Minibinder edits against a Halomonas adenosylcobalamin biosynthesis protein

The target was the bifunctional adenosylcobalamin biosynthesis protein from Halomonas.

Target sequence: MIAFVSGGARSGKSAVAEALARAWRAPGPGGLVYLATARVADDEMAARVARHRRERGEDWVTLEAPLDLAGALAGVEAGSSVLLDCLTLWASQVLFEAGLAEADGEARLQRLVETARRRDIALVVVSNDLNEDLPPRDRLVWRYLAFLQGLHRQLARQADRVIEVVAGQPIDWKGERP

Starting binder: MKTSFEKYYAEVVFLSYKELAKLAKELKKKAKSGDPEAKTQLEVVEFLMFIMEGDDDFEKDYQ

A model of the two together, with the target as the first chain:
């Protein structure tokens, strides 16, 4: 099962996505996995990661995946649920840190989805809808926004559930609530 | 070939929001003084801050 959950800042998208990942975890030895795309480089970031871990509960395992999303699933057991929150930082790292082309980023996301399906892993991908609030400033920021929108369209095509969260309210665009 | 935007992005992408906010204040002063490199660096910092502000938990993390 693949879900794409989107929303604006402070929309409640993370809480909706977390609840879905918990509901999709199969009985058995599988677990809850959080894919962290941010690298922990200093004490403030480490404190943020630790606080988010406590808020999510002790049953989550955090795996770092700044670029290689599918590779991070290598040790994840079948029946696990994986939460990627959020795609926006990862997309910027693809373009501006790794210097990869948009097609390479799209292929990496495709491999994540394919790997999750092949290995019987539930995947919930969260992304922020930046288009609402960000006027264009620089050609590279325009390139990033176009790239992010392309990734959102790709997820909307591939996911079994597509959910937009507006002011805490989930709106189903694809797939029905079980 | 990396642009000035991309080079600076790689230098600062690991910084906390608090550190980025401090840089933005300094870079705004330099950019107003006509420093073209500071303008590019400010765009990187403001871009990263905007991404972080999109997080549902942003106020909890940086208040």
């Amino acid at each position: 099962m693949i879900a794409f959950v989107s929303g604006g800042a402070r929309s409640g998208k993370s809480a909706v996505a977390e609840a879905l990942a918990r509901a999709w975890r199969a009985p058995g030895p599988g677990g809850l996995v959080y894919l962290a795309t941010a690298r922990v480089a200093d004490d403030e970031m480490a404190a943020r990661v630790a606080r988010h871990r406590r808020e999510r509960g002790e049953d989550w395992v955090t795996l770092e995946a700044p670029l290689d999303l599918a590779g991070a699933l290598a040790g994840v057991e079948a029946g696990s649920s994986v939460l990627l929150d959020c795609l926006t930082l990862w997309a910027s790292q693809v373009l501006f840190e790794a210097g990869l082309a948009e097609a390479d980023g799209e292929a990496r996301l495709q491999r994540l989805v394919e790997t999750a399906r092949r290995r019987d892993i539930a995947l919930v991908v969260v992304s922020n809808d930046l288009n609402e609030d960000l006027p264009p400033r620089d050609r590279l920021v325009w390139r990033y926004l176009a790239f992010l929108q392309g990734l959102h369209r790709q997820l909307a095509r591939q996911a079994d559930r597509v959910i937009e969260v507006v002011a805490g309210q989930p709106i189903d665009w694809k797939g029905e609530r079980p | 070939m990396k642009t000035s935007f991309e080079k600076y992005y790689a230098e600062v992408v690991f910084l906390s929001y608090k550190e980025l906010a401090k840089l933005a204040k300094e870079l705004k002063k330099k950019a107003k003084s006509g420093d073209p490199e500071a303008k590019t660096q400010l765009e990187v910092v403001e871009f990263l801050m905007f991404i972080m502000e999109g997080d549902d938990d942003f106020e909890k993390d940086y208040q």

Binding was never measured, and all structures and outcomes here are computed predictions.

Trial 1 changed the binder's tyrosine 9 to phenylalanine, lysine 60 to leucine and aspartate 61 to tyrosine, and came out behind the starting design in the prediction. Phe9, in the first helix, still lay against target Phe96 but lacked the hydroxyl that had hydrogen-bonded to target Ser92 and the Gln93 backbone. In the fourth helix, Tyr61 gave up the aspartate's salt bridges with target Arg48 and Arg51, while position 60 lost only marginal contacts. The missing polar interactions probably explained the setback, though no edit was tested alone.

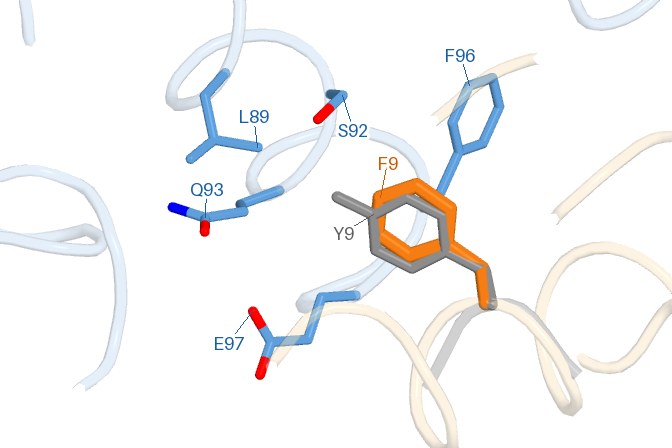
Tyrosine 9 to phenylalanine, with the old side chain gray, the new one orange, and target residues including Ser92, Gln93 and Phe96 blue. These views use one predicted model apiece and draw its polar contacts as dashes; a bond that most other predictions lack is treated as absent in the text.

Trial 2, lysine 18 to glycine with aspartate 56 to glutamine, was predicted to destabilize the complex. Binder Asp56, in the loop after the third helix, had accepted backbone hydrogen bonds from target Arg10 through Ser14 and formed a salt bridge with Lys13. That stretch resembles a phosphate-binding loop, whose amides suit an anion, and neutral Gln56 merely rested against its Ser14. This seemed the likelier cause, since binder Lys18 had only grazed target Glu44, although glycine could also have weakened the second helix.

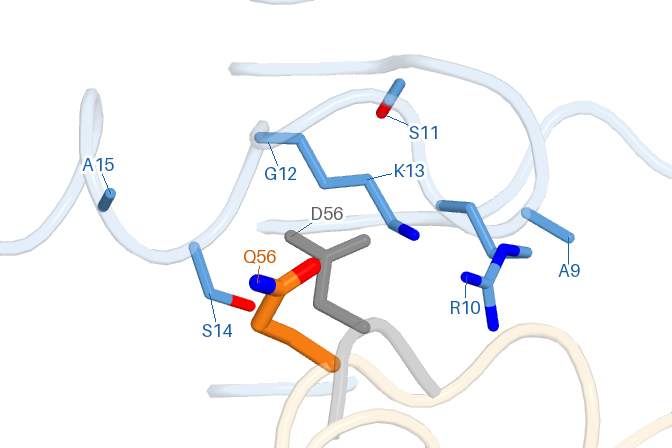
Aspartate 56 to glutamine beside target residues Ala9 through Ala15.

In trial 3, serine 16 to methionine, phenylalanine 47 to tyrosine and aspartate 56 to glutamate came out far behind in the prediction. The binder could not be placed reliably, leaving only the old contacts as clues. Methionine could not replace the hydrogen bond from binder Ser16 to target Glu44, tyrosine added a hydroxyl at a largely nonpolar site, and glutamate may have been too long for the target loop around Gly12.

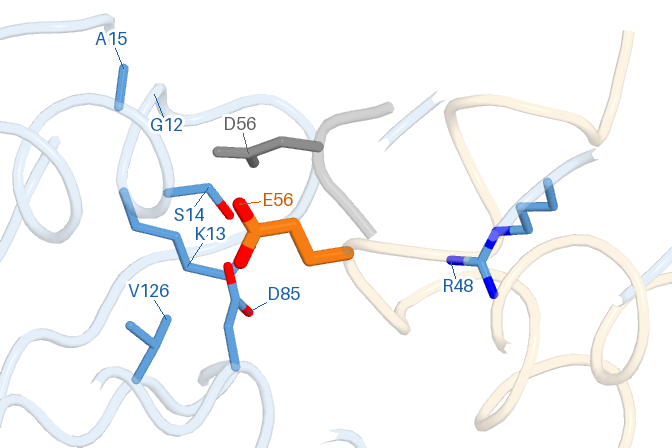
Aspartate 56 to glutamate, laid onto the earlier design's pose, near target Gly12, Lys13 and Ser14.

Trial 4 made a single edit, phenylalanine 47 to arginine, which was predicted to destabilize the complex greatly. From the binder's third helix, Phe47 had nestled among target Ser92, Phe96, Val141 and Tyr144. No dependable arrangement emerged with arginine, presumably because this mostly hydrophobic patch offered little compensation for burying a charge.

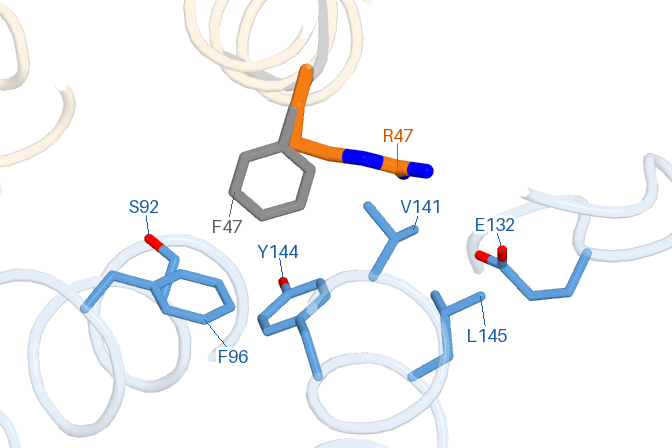
Phenylalanine 47 to arginine among target Ser92, Phe96, Val141 and Tyr144.

Trial 5 paired tyrosine 9 to arginine with phenylalanine 14 to valine and fell far behind in the prediction. The edits removed the binder rings that had covered target Phe96 and Ala41, respectively. Lost aromatic packing was a plausible cause, but the variant's position was too uncertain to show new contacts.

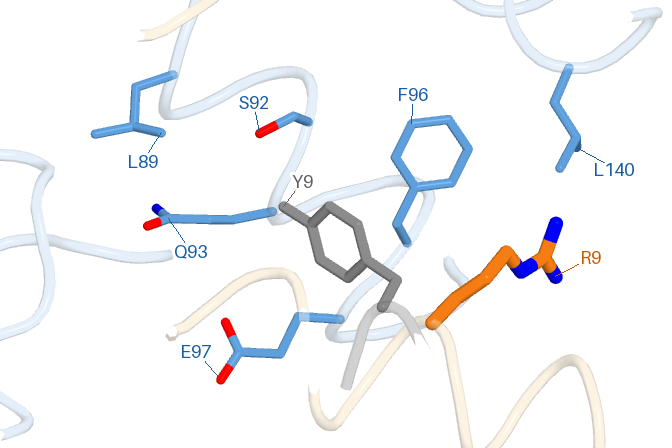
Tyrosine 9 to arginine near target Ser92, Phe96 and Glu97.

With tyrosine 9 to histidine and aspartate 57 to asparagine, trial 6 was predicted to be strongly destabilizing. It gave no trustworthy model of the complex. Binder Asp57 had sat against target His52 and close to the like charge of Glu55, so neutralizing it looked mild. Suspicion fell more on histidine, which is shorter and more polar than tyrosine and may not have reached target Ser92 while covering Phe96.

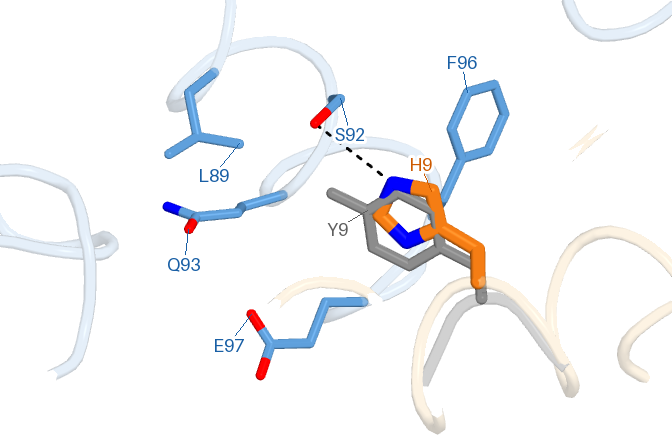
Tyrosine 9 to histidine near target Ser92, Gln93 and Phe96.

Trial 7 combined tyrosine 9 to phenylalanine, phenylalanine 47 to leucine and phenylalanine 50 to tryptophan, and came out about level in the prediction. Binder Phe9 again packed without hydrogen bonds, and Leu47 retained target Phe96 and Tyr144 but not Ser92 or Val141. One helical turn along, Trp50 kept target Leu134 and exchanged Leu130 and Asp133 for Thr88. These hydrophobic replacements were tolerated together, though gains may have masked losses. The starting design remained the best design so far.

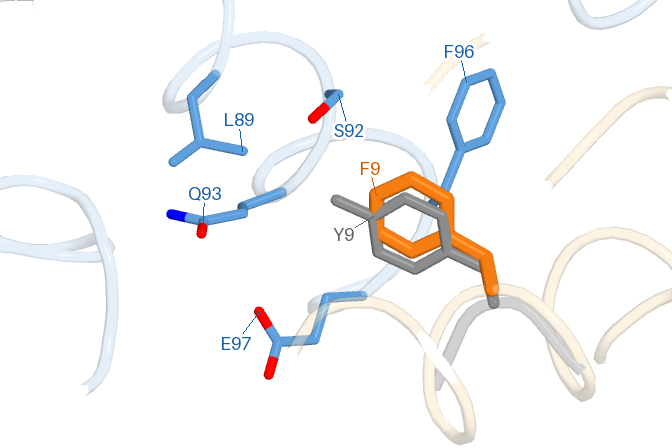
Tyrosine 9 to phenylalanine beside target Ser92, Phe96 and Glu97.

Trial 8 changed tyrosine 9 to histidine, aspartate 55 to valine and glutamate 59 to lysine, and the prediction put it far behind. Besides losing Tyr9, the binder gave up the acid that had paired with target Arg48, and position 59, previously at the fringe of target Arg10, became positive. Any of these could have contributed, and the binder's placement was too doubtful to tell.

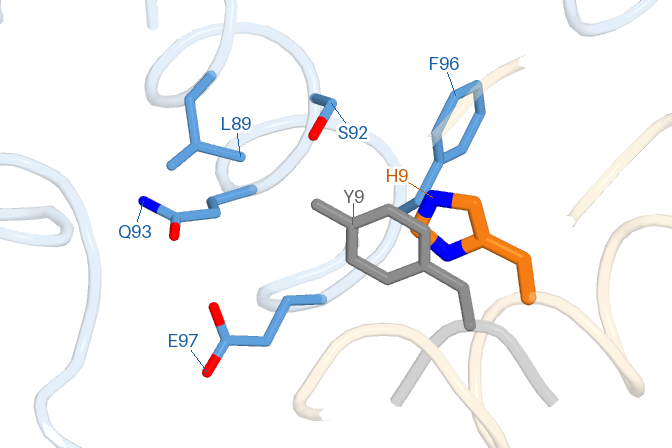
Tyrosine 9 to histidine with target Leu89, Ser92 and Phe96.

Trial 9, lysine 2 to arginine with aspartate 55 to serine, came out ahead in the prediction. Near the binder's N terminus, Arg2 kept the lysine's hydrogen bond to the backbone of target Glu97. Loop residue Ser55 lost the salt bridge with target Arg48 and only brushed Lys13 and Asn128. The contacts did not clearly explain the gain, though binder Asp57 was no longer close to target Glu55, and thinning a run of aspartates may have eased repulsion. Both edits were carried forward.

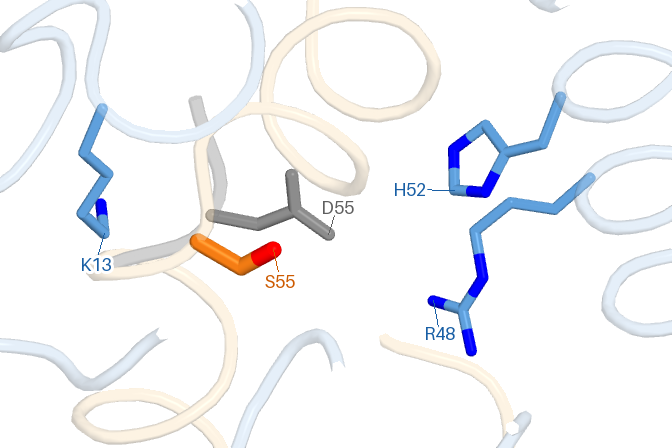
Aspartate 55 to serine near target Lys13, Arg48 and His52.

In trial 10, phenylalanine 14 to glycine alone was predicted to stabilize the complex. The ring, in the loop after the binder's first helix, had leaned on target Arg39 and Ala41. Gly14 instead made a backbone-to-backbone hydrogen bond with Ala41. Binder Leu15 also settled against target Ala41 and Asp42, and binder Ser16 gained a backbone hydrogen bond to Asp42. Glycine's small size and flexibility probably let the two loops fit together more closely, outweighing some lost packing on target Leu140 and Val141. This became the best design so far.

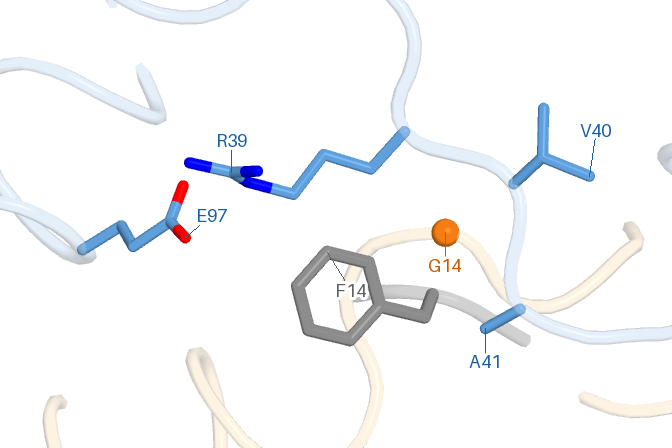
Phenylalanine 14 to glycine beside target Arg39, Val40 and Ala41.

Trial 11 changed tyrosine 9 to valine and glutamine 63 to glutamate, and came out far behind in the prediction. Val9 touched target Phe96 and Leu140 but lost the hydrogen bonds to Ser92 and Gln93. The binder shifted, and its Phe5 and Glu6 left target Phe96. Binder position 63 made no lasting contact in either form, so the short, branched valine was the likelier cause.

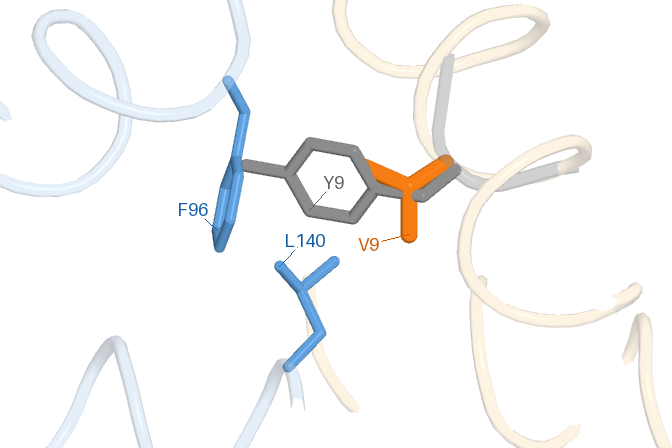
Tyrosine 9 to valine, with the old binder laid onto the new pose, near target Phe96 and Leu140.

The edits of trial 12, leucine 15 to methionine, phenylalanine 47 to tryptophan and isoleucine 51 to methionine, were together predicted to destabilize the complex. Trp47 hydrogen-bonded to target Ser92, and Met51 made fuller contact with target Leu89 and Tyr144. However, Met15 let go of target Ala41 and Asp42, and binder Ser16 lost its hydrogen bonds to Asp42. Loosening this loop may have cost more than the third helix gained.

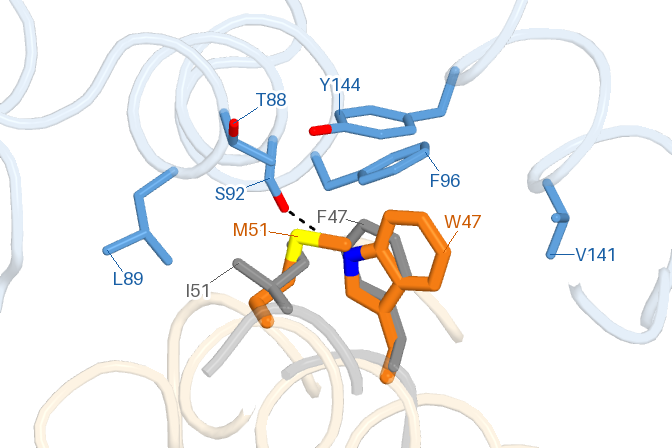
Phenylalanine 47 to tryptophan and isoleucine 51 to methionine among target Leu89, Ser92, Phe96 and Tyr144.

Trial 13 changed glutamate 19 to lysine, phenylalanine 50 to tryptophan and lysine 60 to leucine, and moved ahead in the prediction. Where Phe50 had met target Leu130 and Leu134, Trp50 spread across Leu130, Asn131, Pro135, Pro136, Val141, Tyr144 and Leu145, and hydrogen-bonded to the Asn131 backbone. An indole offers both a broad nonpolar face and a donor for such a bond, although it had sat differently in trial 7, so its fit probably depended on its neighbours. In the second helix, Lys19 removed a negative charge next to target Asp42. Either change could have offset the salt bridge to target Glu55 that was lost with Lys60. All three edits were kept.

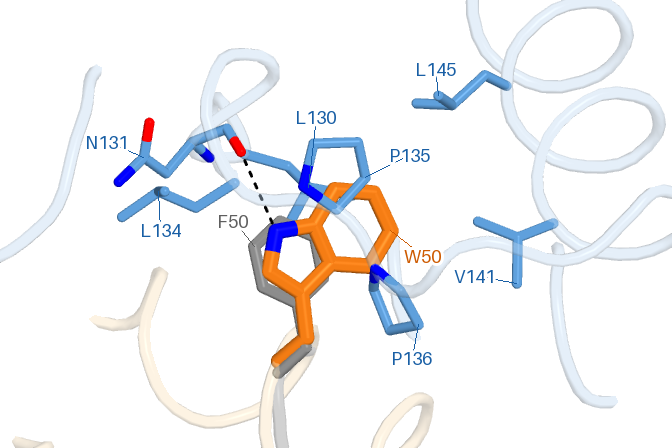
Phenylalanine 50 to tryptophan among target Leu130, Asn131, Pro136 and Val141.

Leucine 15 to phenylalanine, in trial 14, left the predicted stability about unchanged. The ring stayed against target Ala41 but no longer met Asp42. Extra bulk appeared to offer nothing in this loop, and leucine was retained.

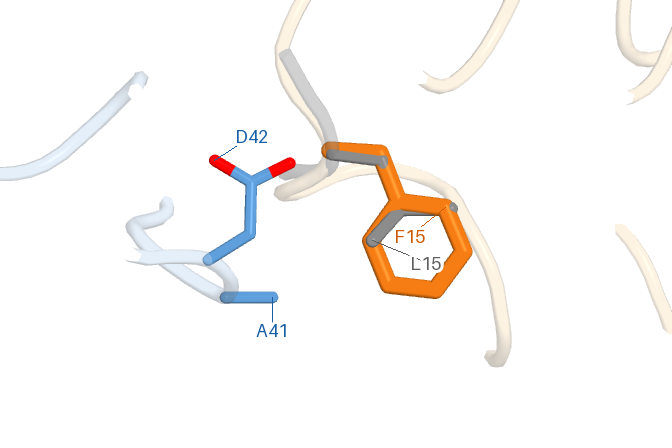
Leucine 15 to phenylalanine beside target Ala41 and Asp42.

In trial 15, phenylalanine 5 to isoleucine and valine 13 to alanine came out behind the best design so far in the prediction. Phe5, in the first helix, had spanned target Phe96 and Leu140, whereas Ile5 reached only Leu140. Binder Tyr9 also lost its hydrogen bond to target Gln93. Position 13 only skimmed the target before and after, which pointed to the missing ring as the more probable cause.

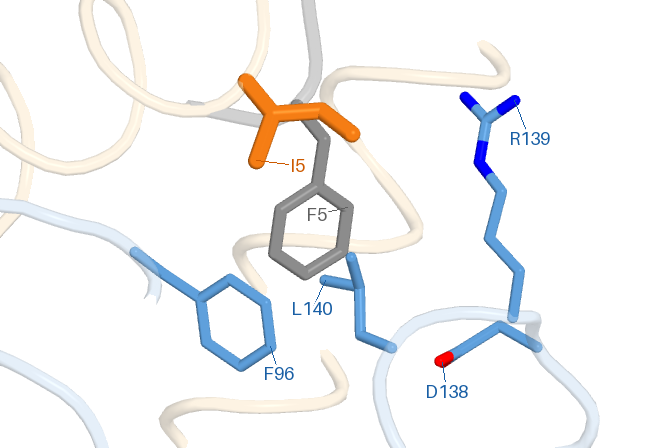
Phenylalanine 5 to isoleucine near target Phe96 and Leu140.

Trial 16 combined phenylalanine 47 to alanine, tryptophan 50 to phenylalanine and aspartate 57 to serine, and was predicted to destabilize the complex severely. Ala47 scarcely reached target Val141, and Phe50 kept only Val141 and Leu145, with no bond to Asn131. Ser57 lost the aspartate's salt bridge with target Arg48 and hydrogen bond to His52. The smaller side chains probably weakened both the hydrophobic and the polar parts of the interface, in unknown proportions.

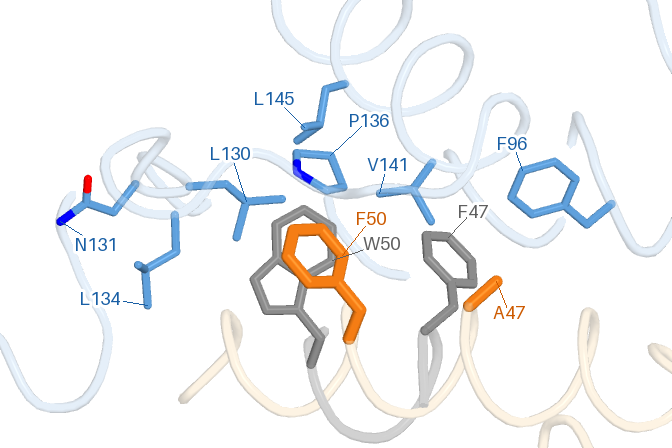
Tryptophan 50 to phenylalanine and phenylalanine 47 to alanine near target Phe96, Asn131, Val141 and Leu145.

The best design overall came from trial 13. It finished far ahead of the start in the prediction, with a confidently modelled interface, and carried lysine 2 to arginine, phenylalanine 14 to glycine, glutamate 19 to lysine, phenylalanine 50 to tryptophan, aspartate 55 to serine and lysine 60 to leucine.

Final binder: MRTSFEKYYAEVVGLSYKKLAKLAKELKKKAKSGDPEAKTQLEVVEFLMWIMEGSDDFELDYQ

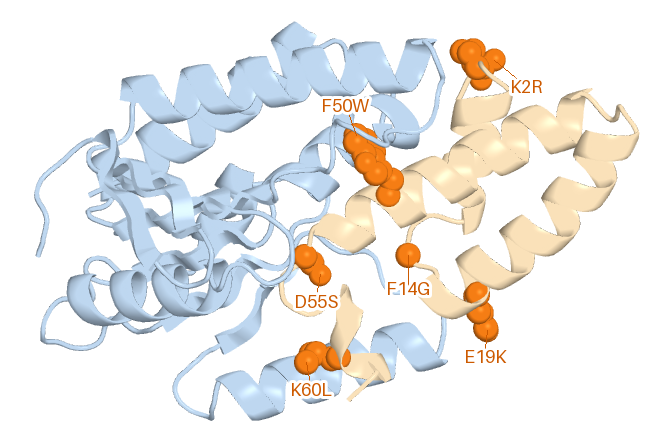
The final complex, with the target pale blue, the binder pale orange and side chains that differ from the start as orange spheres.

Against this target, the predictions favored aromatic binder side chains over the surface around target Phe96, Val141 and Tyr144. These were Phe5, Tyr9 with its hydrogen-bonding hydroxyl, Phe47, and Trp50 reaching the backbone of target Asn131. They also favored glycine at binder position 14, with Leu15 and Ser16 lying along target Ala41 and Asp42. On the polar side, the best design kept Asp56 in the target loop around Gly12 and Asp57 by target Arg48 and His52, and had no acid at binder position 19.

The clearest thing to avoid was arginine at binder position 47. On the less direct evidence of combined edits, the predictions also disfavored alanine there, valine, histidine or arginine at 9, loss of the ring at 5, and a neutral or longer side chain at 56.